# Side-chain changes in a nanobody designed against ribonuclease P protein

Target, the ribonuclease P protein component from Actinomycetota: MLPARSRMTDAADFRSAMRQGSRSGRATVVVYVVQTGDAESMAGFAVSKAVGGAVMRNRVKRRLRAIMAALLPTLPHGTAVVIRALPRSAEVDFARLRADVTDAVDTARRKAALA

Starting nanobody (VHH): DVQLVESGGGLVQAGGSLRVSCAASGRNSNRLDMGWFRQAPGKEREFVAAITSFRDYTHYADSVKGRFTISRDSAKNTVYLQMNSLKPEDTAVYYCAAGRLEGGGRPTDEGTYDYWGQGTQVTVSS

Modelled complex:
């Protein structure tokens, strides 16, 4: 379970991560990664109506939170990750969604380090 | 490539105030983490203040907390260091630095910063 203190809820945090962060996309998600210079890492989830109805959006969000609960601790301290769900995120199984998130995060981090 | 130009240094009496500026230009310079370092005669260069690209989080050396304020004007791509209650011990060349935390360093580490300005002299008289 992703702890509440690791959940990004501030709109300004989302805007800053998407503006300043390194971006990587997959079939089911777009990911933004940035180092905050802060003590704690965080993950934010953007699941719009384009993904589906409320039940489906909640399901996708729960899956993304579970994926990041496992992934976020493996990342450097102070890593902020924003995950924007694409419509296909509602159409795939958990393993495919996890693979897309993991691959996108890894790619975004490599781009950030090289840039 | 990224270029940093400091300005605003000068001579000021103890207890006075001064603002130094660092204008950044070049590719992706608006996405950089920025810092100020200083070097007094006969001393090693030391960290003063930093401002991160994410949410403009600020960090200060203990010796300047409460007296110095770092800030960013995104429209001008410029970082400022407002120095109040200046002491003779603050006399130094002040260097602007820019880099990316994603490279693995902390805001306070010199190694975090890949780009450096030429420095601006601040002299605080008794």
């Amino acid at each position: 379970m992703l702890p509440a203190r690791s959940r990004m809820t501030d709109a300004a945090d989302f805007r800053s991560a998407m503006r300043q962060g390194s971006r990587s996309g997959r079939a089911t998600v777009v990911v933004y990664v940035v180092q905050t210079g802060d003590a704690e890492s965080m993950a934010g989830f953007a699941v719009s109506k384009a993904v589906g109805g409320a039940v489906m959006r909640n399901r996708v969000k729960r899956r993304l939170r579970a994926i990041m609960a496992a992934l976020l601790p493996t990342l450097p301290h102070g890593t902020a990750v924003v995950i924007r769900a694409l419509p296909r995120s509602a159409e795939v199984d958990f393993a495919r969604l996890r693979a897309d998130v993991t691959d996108a995060v890894d790619t975004a981090r490599r781009k950030a380090a090289l840039a | 490539d990224v270029q940093l130009v400091e300005s605003g240094g000068g001579l000021v009496q103890a207890g006075g105030s001064l603002r130094v500026s660092c204008a950044a230009s070049g590719r992706n310079s608006n996405r950089l983490d920025m810092g100020w370092f200083r070097q007094a005669p006969g001393k090693e260069r030391e960290f003063v203040a930093a401002i991160t690209s994410f949410r403009d989080y600020t960090h200060y050396a203990d010796s300047v907390k409460g007296r110095f304020t770092i800030s960013r004007d995104s429209a001008k791509n410029t970082v400022y260091l407002q120095m109040n209650s200046l002491k003779p011990e603050d006399t130094a060349v002040y260097y602007c630095a820019a880099g990316r935390l994603e490279g693995g360093g902390r805001p306070t580490d010199e190694g975090t910063y890949d780009y450096w300005g030429q420095g601006t002299q601040v002299t605080v008289s008794s």

Residues are numbered sequentially along each chain, without an antibody numbering scheme. All structures were computed, so every binding effect described here is a prediction rather than a measurement.

The target site comprised a largely helical stretch (D10, A12, D13, S16, A17, Q20), a strand running into a loop (V34 to D38), the nearby M42 and the C-terminal end (A112, A113, A115). The nanobody met it through R31 in CDR1, residues 52 to 59 in CDR2, and L101, E102 and P107 in CDR3. Each trial changed the best design so far, called the parent.

## Trial 1. R55N

R55N was predicted to diminish binding sharply. In the parent, this CDR2 arginine formed salt bridges with target D10 and D13 and lay against A12 and S16. The variant could not be placed reliably on the target. Asparagine is short and neutral, so the loss of charge pairing is a likely cause.

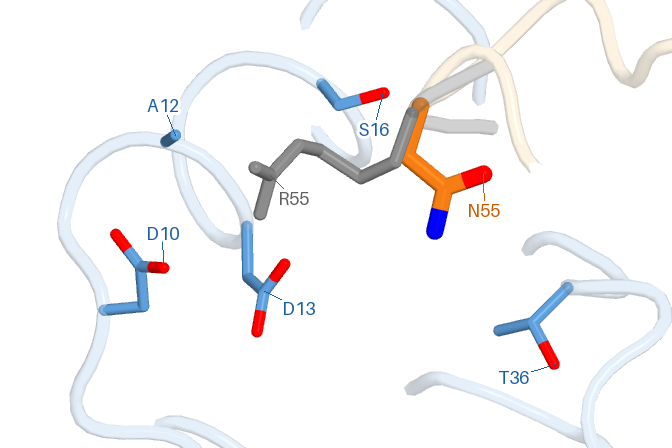
R55N overlaid on the parent's pose near target D10, D13 and S16, with the old side chain in gray, the new one in orange and target residues in blue. These views use one predicted model apiece and draw its polar contacts as dashes; the discussion ignores those that don't recur across predictions.

## Trial 2. L101I

Predicted affinity was much lower with L101I. L101, in CDR3, had rested against target Q35, and the variant had no dependable binding pose. Isoleucine is as large and hydrophobic as leucine but branches next to the backbone, which suggests that shape mattered here.

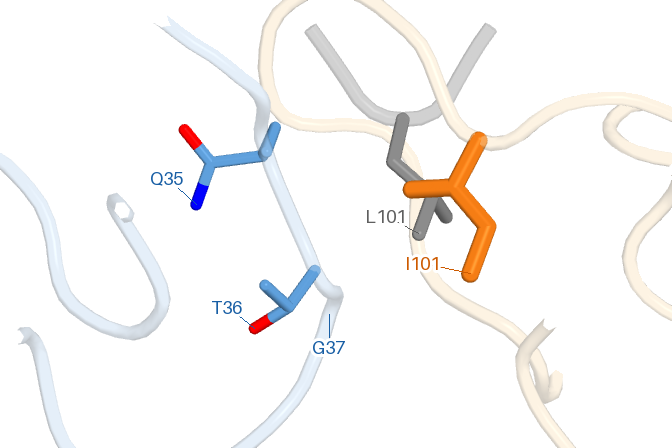
L101I beside target Q35, T36 and G37.

## Trial 3. F54L/Y57S/R100D

F54L/Y57S/R100D came out far behind in the prediction. In CDR2, F54 had spanned the target's helix and strand, touching D13, S16, A17, V34, T36 and A80, while Y57 lay against T36 and D38. R100, in CDR3, only grazed A112 and A115. The variant's placement was uncertain, and the effects of removing two rings and reversing a charge could not be separated.

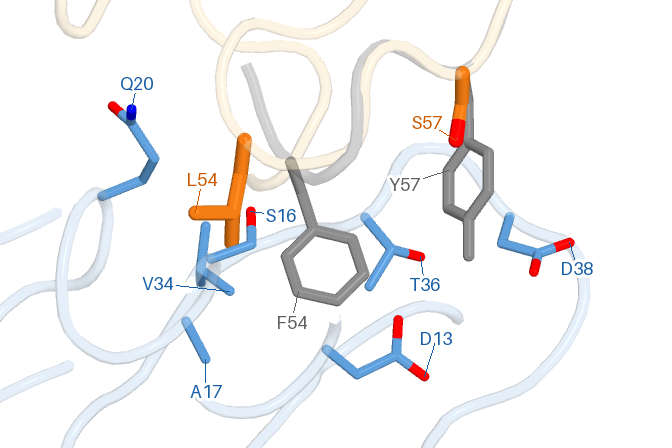
F54L and Y57S overlaid on the parent's pose, with target D13, S16, V34, T36 and D38.

## Trial 4. Y57N

Y57N was expected to be a stronger binder and became the parent. Where tyrosine had simply leaned on target T36 and D38, asparagine hydrogen-bonded to the T36 backbone and to D38. A compact amide, able to both donate and accept hydrogen bonds, probably suited this polar loop better than a bulky ring. Elsewhere, binder R31 gained a hydrogen bond to the target R19 backbone, and binder H59 settled against G37.

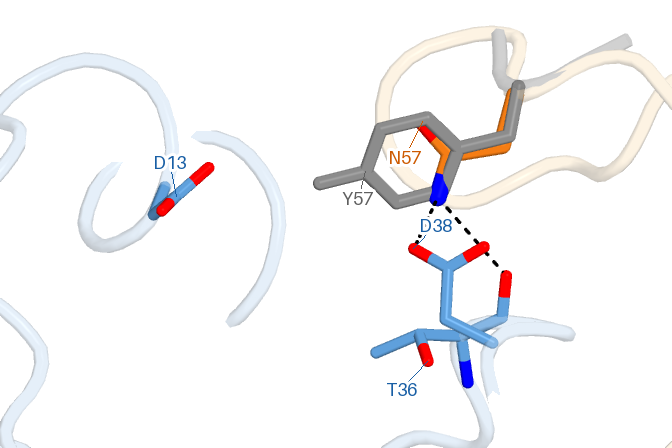
Y57N with target D13, T36 and D38.

## Trial 5. R31N

With R31N, predicted affinity was lower. The CDR1 arginine had hydrogen-bonded to the backbone of target R19 and Q20. Asparagine touched and hydrogen-bonded to Q20 but no longer bonded to R19, and binder N57 lost its bond to the T36 backbone. The longer arginine may have been better able to reach the backbone at the end of the helix, so it was retained.

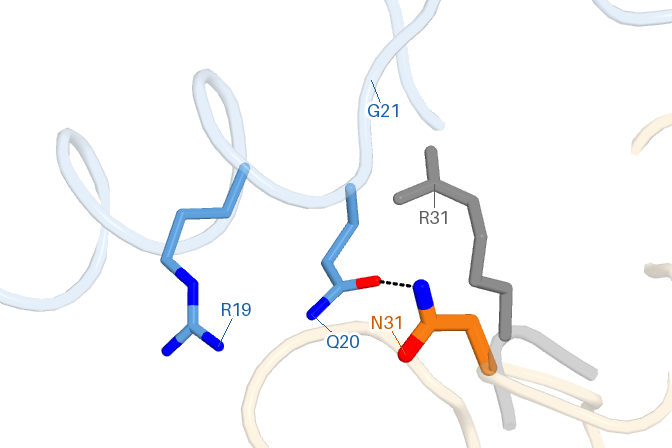
R31N near target R19, Q20 and G21.

## Trial 6. L101T

L101T was predicted to diminish binding greatly. Leucine's contact with target Q35 gave way to a model with no well-defined pose. Threonine is smaller and more polar, and it shares isoleucine's early branch point. Both results were consistent with a need for leucine's particular shape.

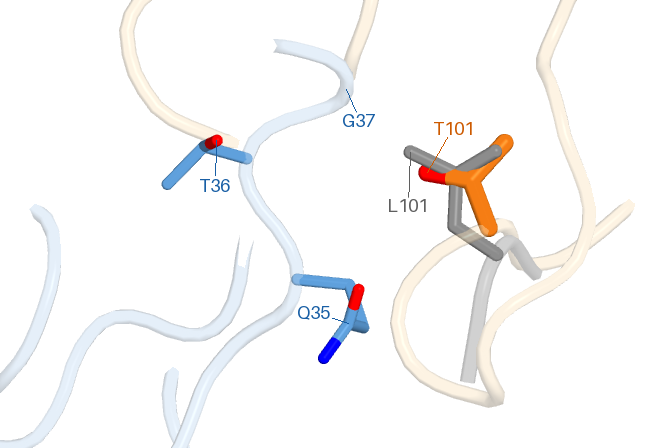
L101T overlaid on the parent's pose beside target Q35, T36 and G37.

## Trial 7. R31N/F54N/E102L

R31N/F54N/E102L was expected to be a far weaker binder. It replaced the arginine bonded to the target R19 and Q20 backbone, the ring bridging helix and strand, and a CDR3 glutamate that bonded to the Q35 backbone and touched A112. No trustworthy pose emerged. R31N alone had cost less in the prediction, so the other changes probably added to the loss, in unknown shares.

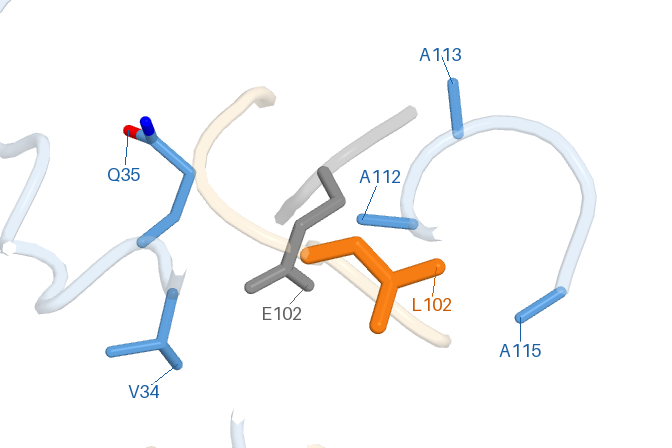
E102L overlaid on the parent's pose, with target V34, Q35, A112 and A115.

## Trial 8. T52V/S53F/F54Y

T52V/S53F/F54Y came out far ahead in the prediction and became the parent. T52 had hydrogen-bonded to the target T36 backbone, whereas valine, lacking a hydroxyl, only skimmed Q35 to G37. S53 had scarcely reached S16 and Q20, but F53 lay against Q20 and bonded to it through its own backbone. Y54 kept the ring contacts with S16, V34 and T36 and added hydrogen bonds to D13 and its backbone.

Binder R55 shifted its backbone hydrogen bond from target S16 to Q20, while binder R31 and N57 lost their bonds to R19 and D38, respectively. Better coverage of Q20 and a hydroxyl near D13 plausibly outweighed these losses, although none of the three changes was tested alone.

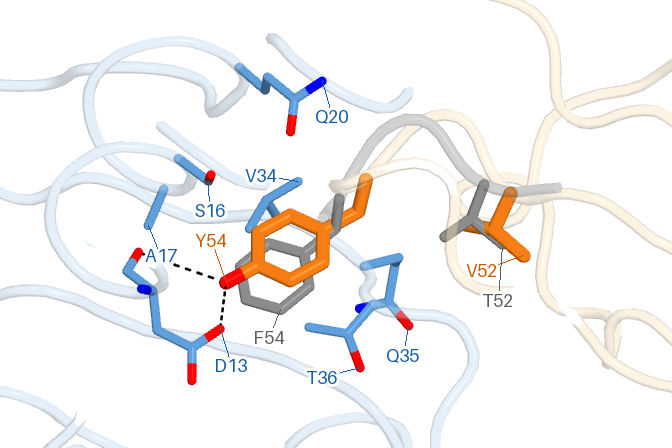
F54Y and T52V with target D13, S16, V34, Q35 and T36.

## Trial 9. R55Y

Predicted affinity was far lower for R55Y. Arginine had still paired with target D10 and D13, and the tyrosine variant found no convincing pose. Tyrosine offers bulk and a hydrogen-bond donor but no positive charge, which again pointed to the salt bridges.

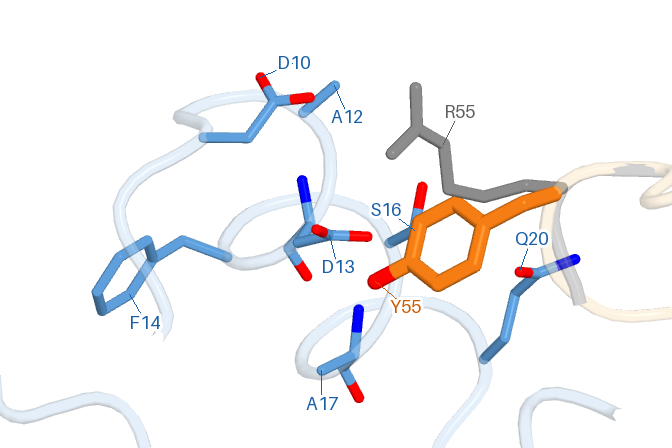
R55Y overlaid on the parent's pose near target D10, A12, D13 and S16.

## Trial 10. V52T/F53S/L101F

V52T/F53S/L101F was predicted to diminish binding severely. It restored the starting residues at 52 and 53, removing the ring against target Q20, and put a larger side chain where leucine had met Q35. The model did not settle on an interface. Phenylalanine may have fitted poorly at 101, but the reversions prevented a firm attribution.

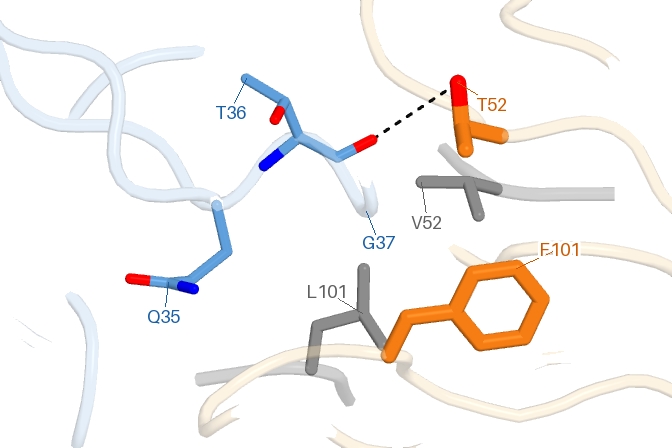
V52T and L101F beside target Q35, T36 and G37.

## Trial 11. F53Y

F53Y left predicted affinity essentially unchanged, and the parent was kept. Like phenylalanine, tyrosine rested against target Q20 and hydrogen-bonded to it through the binder backbone. The added hydroxyl found no new partner on the target, suggesting that either ring served equally well.

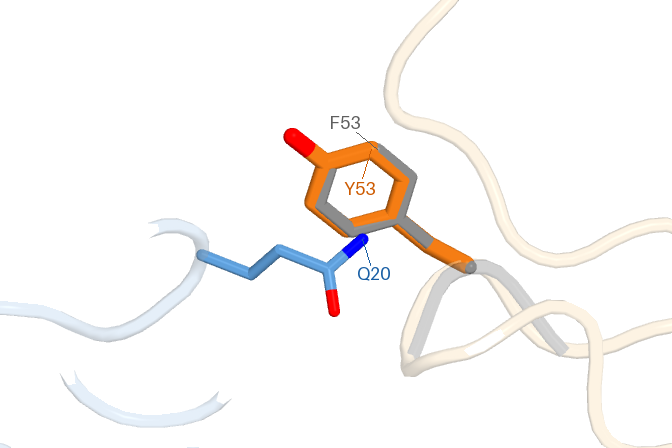
F53Y next to target Q20.

## Trial 12. F53L/R55G/R100S

F53L/R55G/R100S fell far behind in the prediction. It removed the ring beside target Q20, the salt bridges to D10 and D13, and R100, which in this parent bonded to the backbone of A112 and A115. The resulting pose was unreliable. Given the earlier trials, losing R55 could have sufficed, so little was learned about 53 or 100.

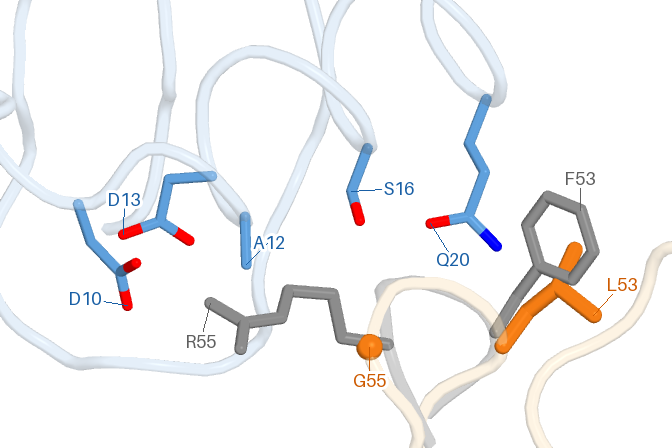
R55G and F53L overlaid on the parent's pose, with target D10, D13, S16 and Q20.

## Trial 13. R55N

Repeated in the current parent, R55N was again expected to be a much weaker binder. The arginine that paired with target D10 and D13 was gone, and no credible pose remained. The contacts gained at 53, 54 and 57 apparently could not make up for it.

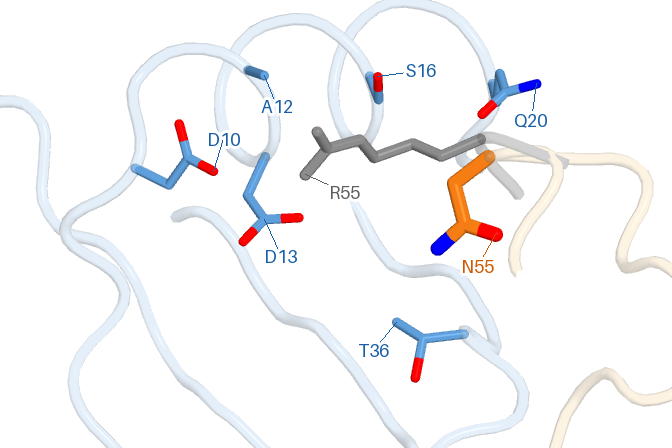
R55N overlaid on the parent's pose near target D10, D13, S16 and Q20.

## Trial 14. F53S/H59N/L101T

For F53S/H59N/L101T, predicted affinity was far lower. In the parent, F53 had covered target Q20, H59 in CDR2 had hydrogen-bonded to the G37 backbone, and L101 had touched Q35. The variant's position on the target was unresolved. L101T alone had caused a large predicted loss in trial 6, so the effect of H59N remained unknown.

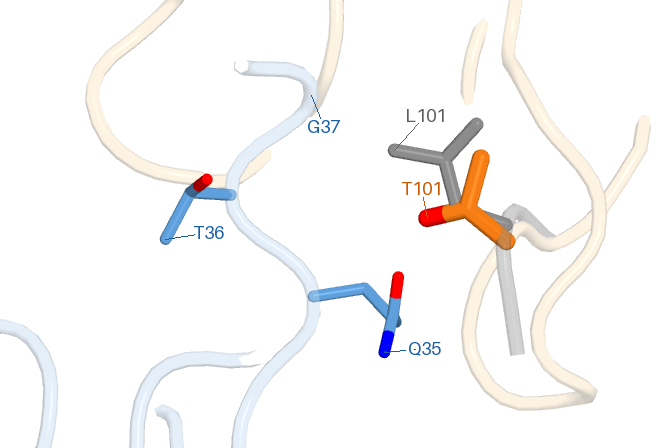
L101T beside target Q35, T36 and G37.

## Trial 15. Y54R

Y54R was predicted to diminish binding heavily. Tyrosine had hydrogen-bonded to target D13 while fitting against S16, V34 and T36. Although arginine could in principle pair with D13, the variant had no secure pose. A flexible, charged chain was probably a poor substitute for a flat ring on this partly nonpolar surface.

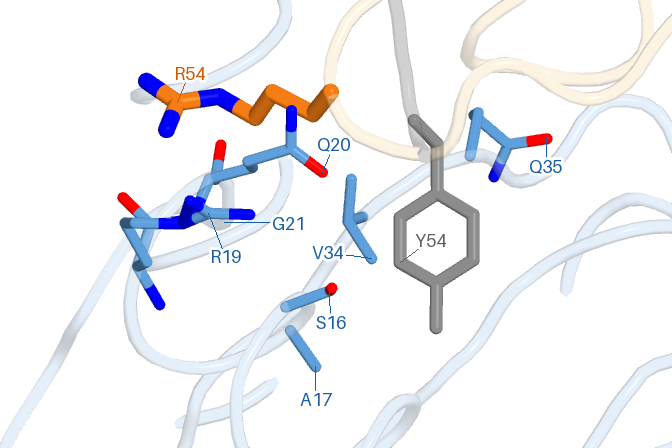
Y54R overlaid on the parent's pose, with target S16, A17, Q20 and V34.

## Final design and what the target favors

The best design came from trial 8 and carried T52V/S53F/F54Y/Y57N. Its interface was modelled with confidence, and its predicted affinity was far higher than that of the starting nanobody.

Final sequence: DVQLVESGGGLVQAGGSLRVSCAASGRNSNRLDMGWFRQAPGKEREFVAAIVFYRDNTHYADSVKGRFTISRDSAKNTVYLQMNSLKPEDTAVYYCAAGRLEGGGRPTDEGTYDYWGQGTQVTVSS

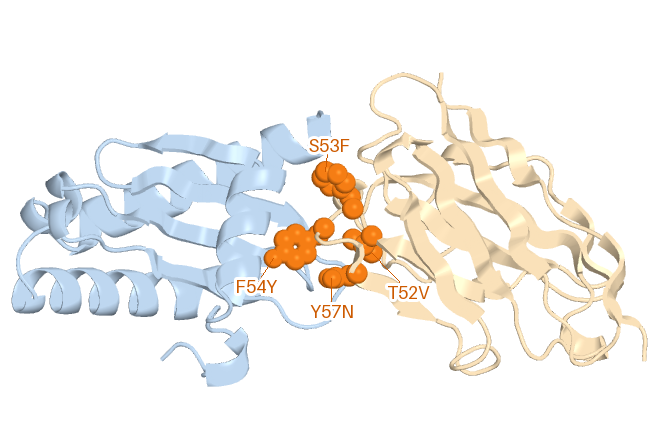
The final complex, with the target in pale blue, the binder in pale orange and side chains that differ from the start as orange spheres.

The predictions favored an interface centered on CDR2. They called for arginine at 55 to pair with target D10 and D13, and an aromatic ring at 54 between helix and strand, with tyrosine also bonding to D13. Either phenylalanine or tyrosine served at 53 against Q20, and a small amide at 57 suited the T36 loop. Outside CDR2, they favored leucine at 101 against Q35 and, in an earlier parent, arginine over asparagine at 31. Binder H59 and P107 met target G37, while R100 and E102 reached the C-terminal end, but none of these was changed alone.

The predictions argued against neutral residues at 55, arginine at 54, and isoleucine or threonine at 101. Every variant without a ring at 54 or without leucine at 101 was expected to bind far more weakly, although several carried other changes too.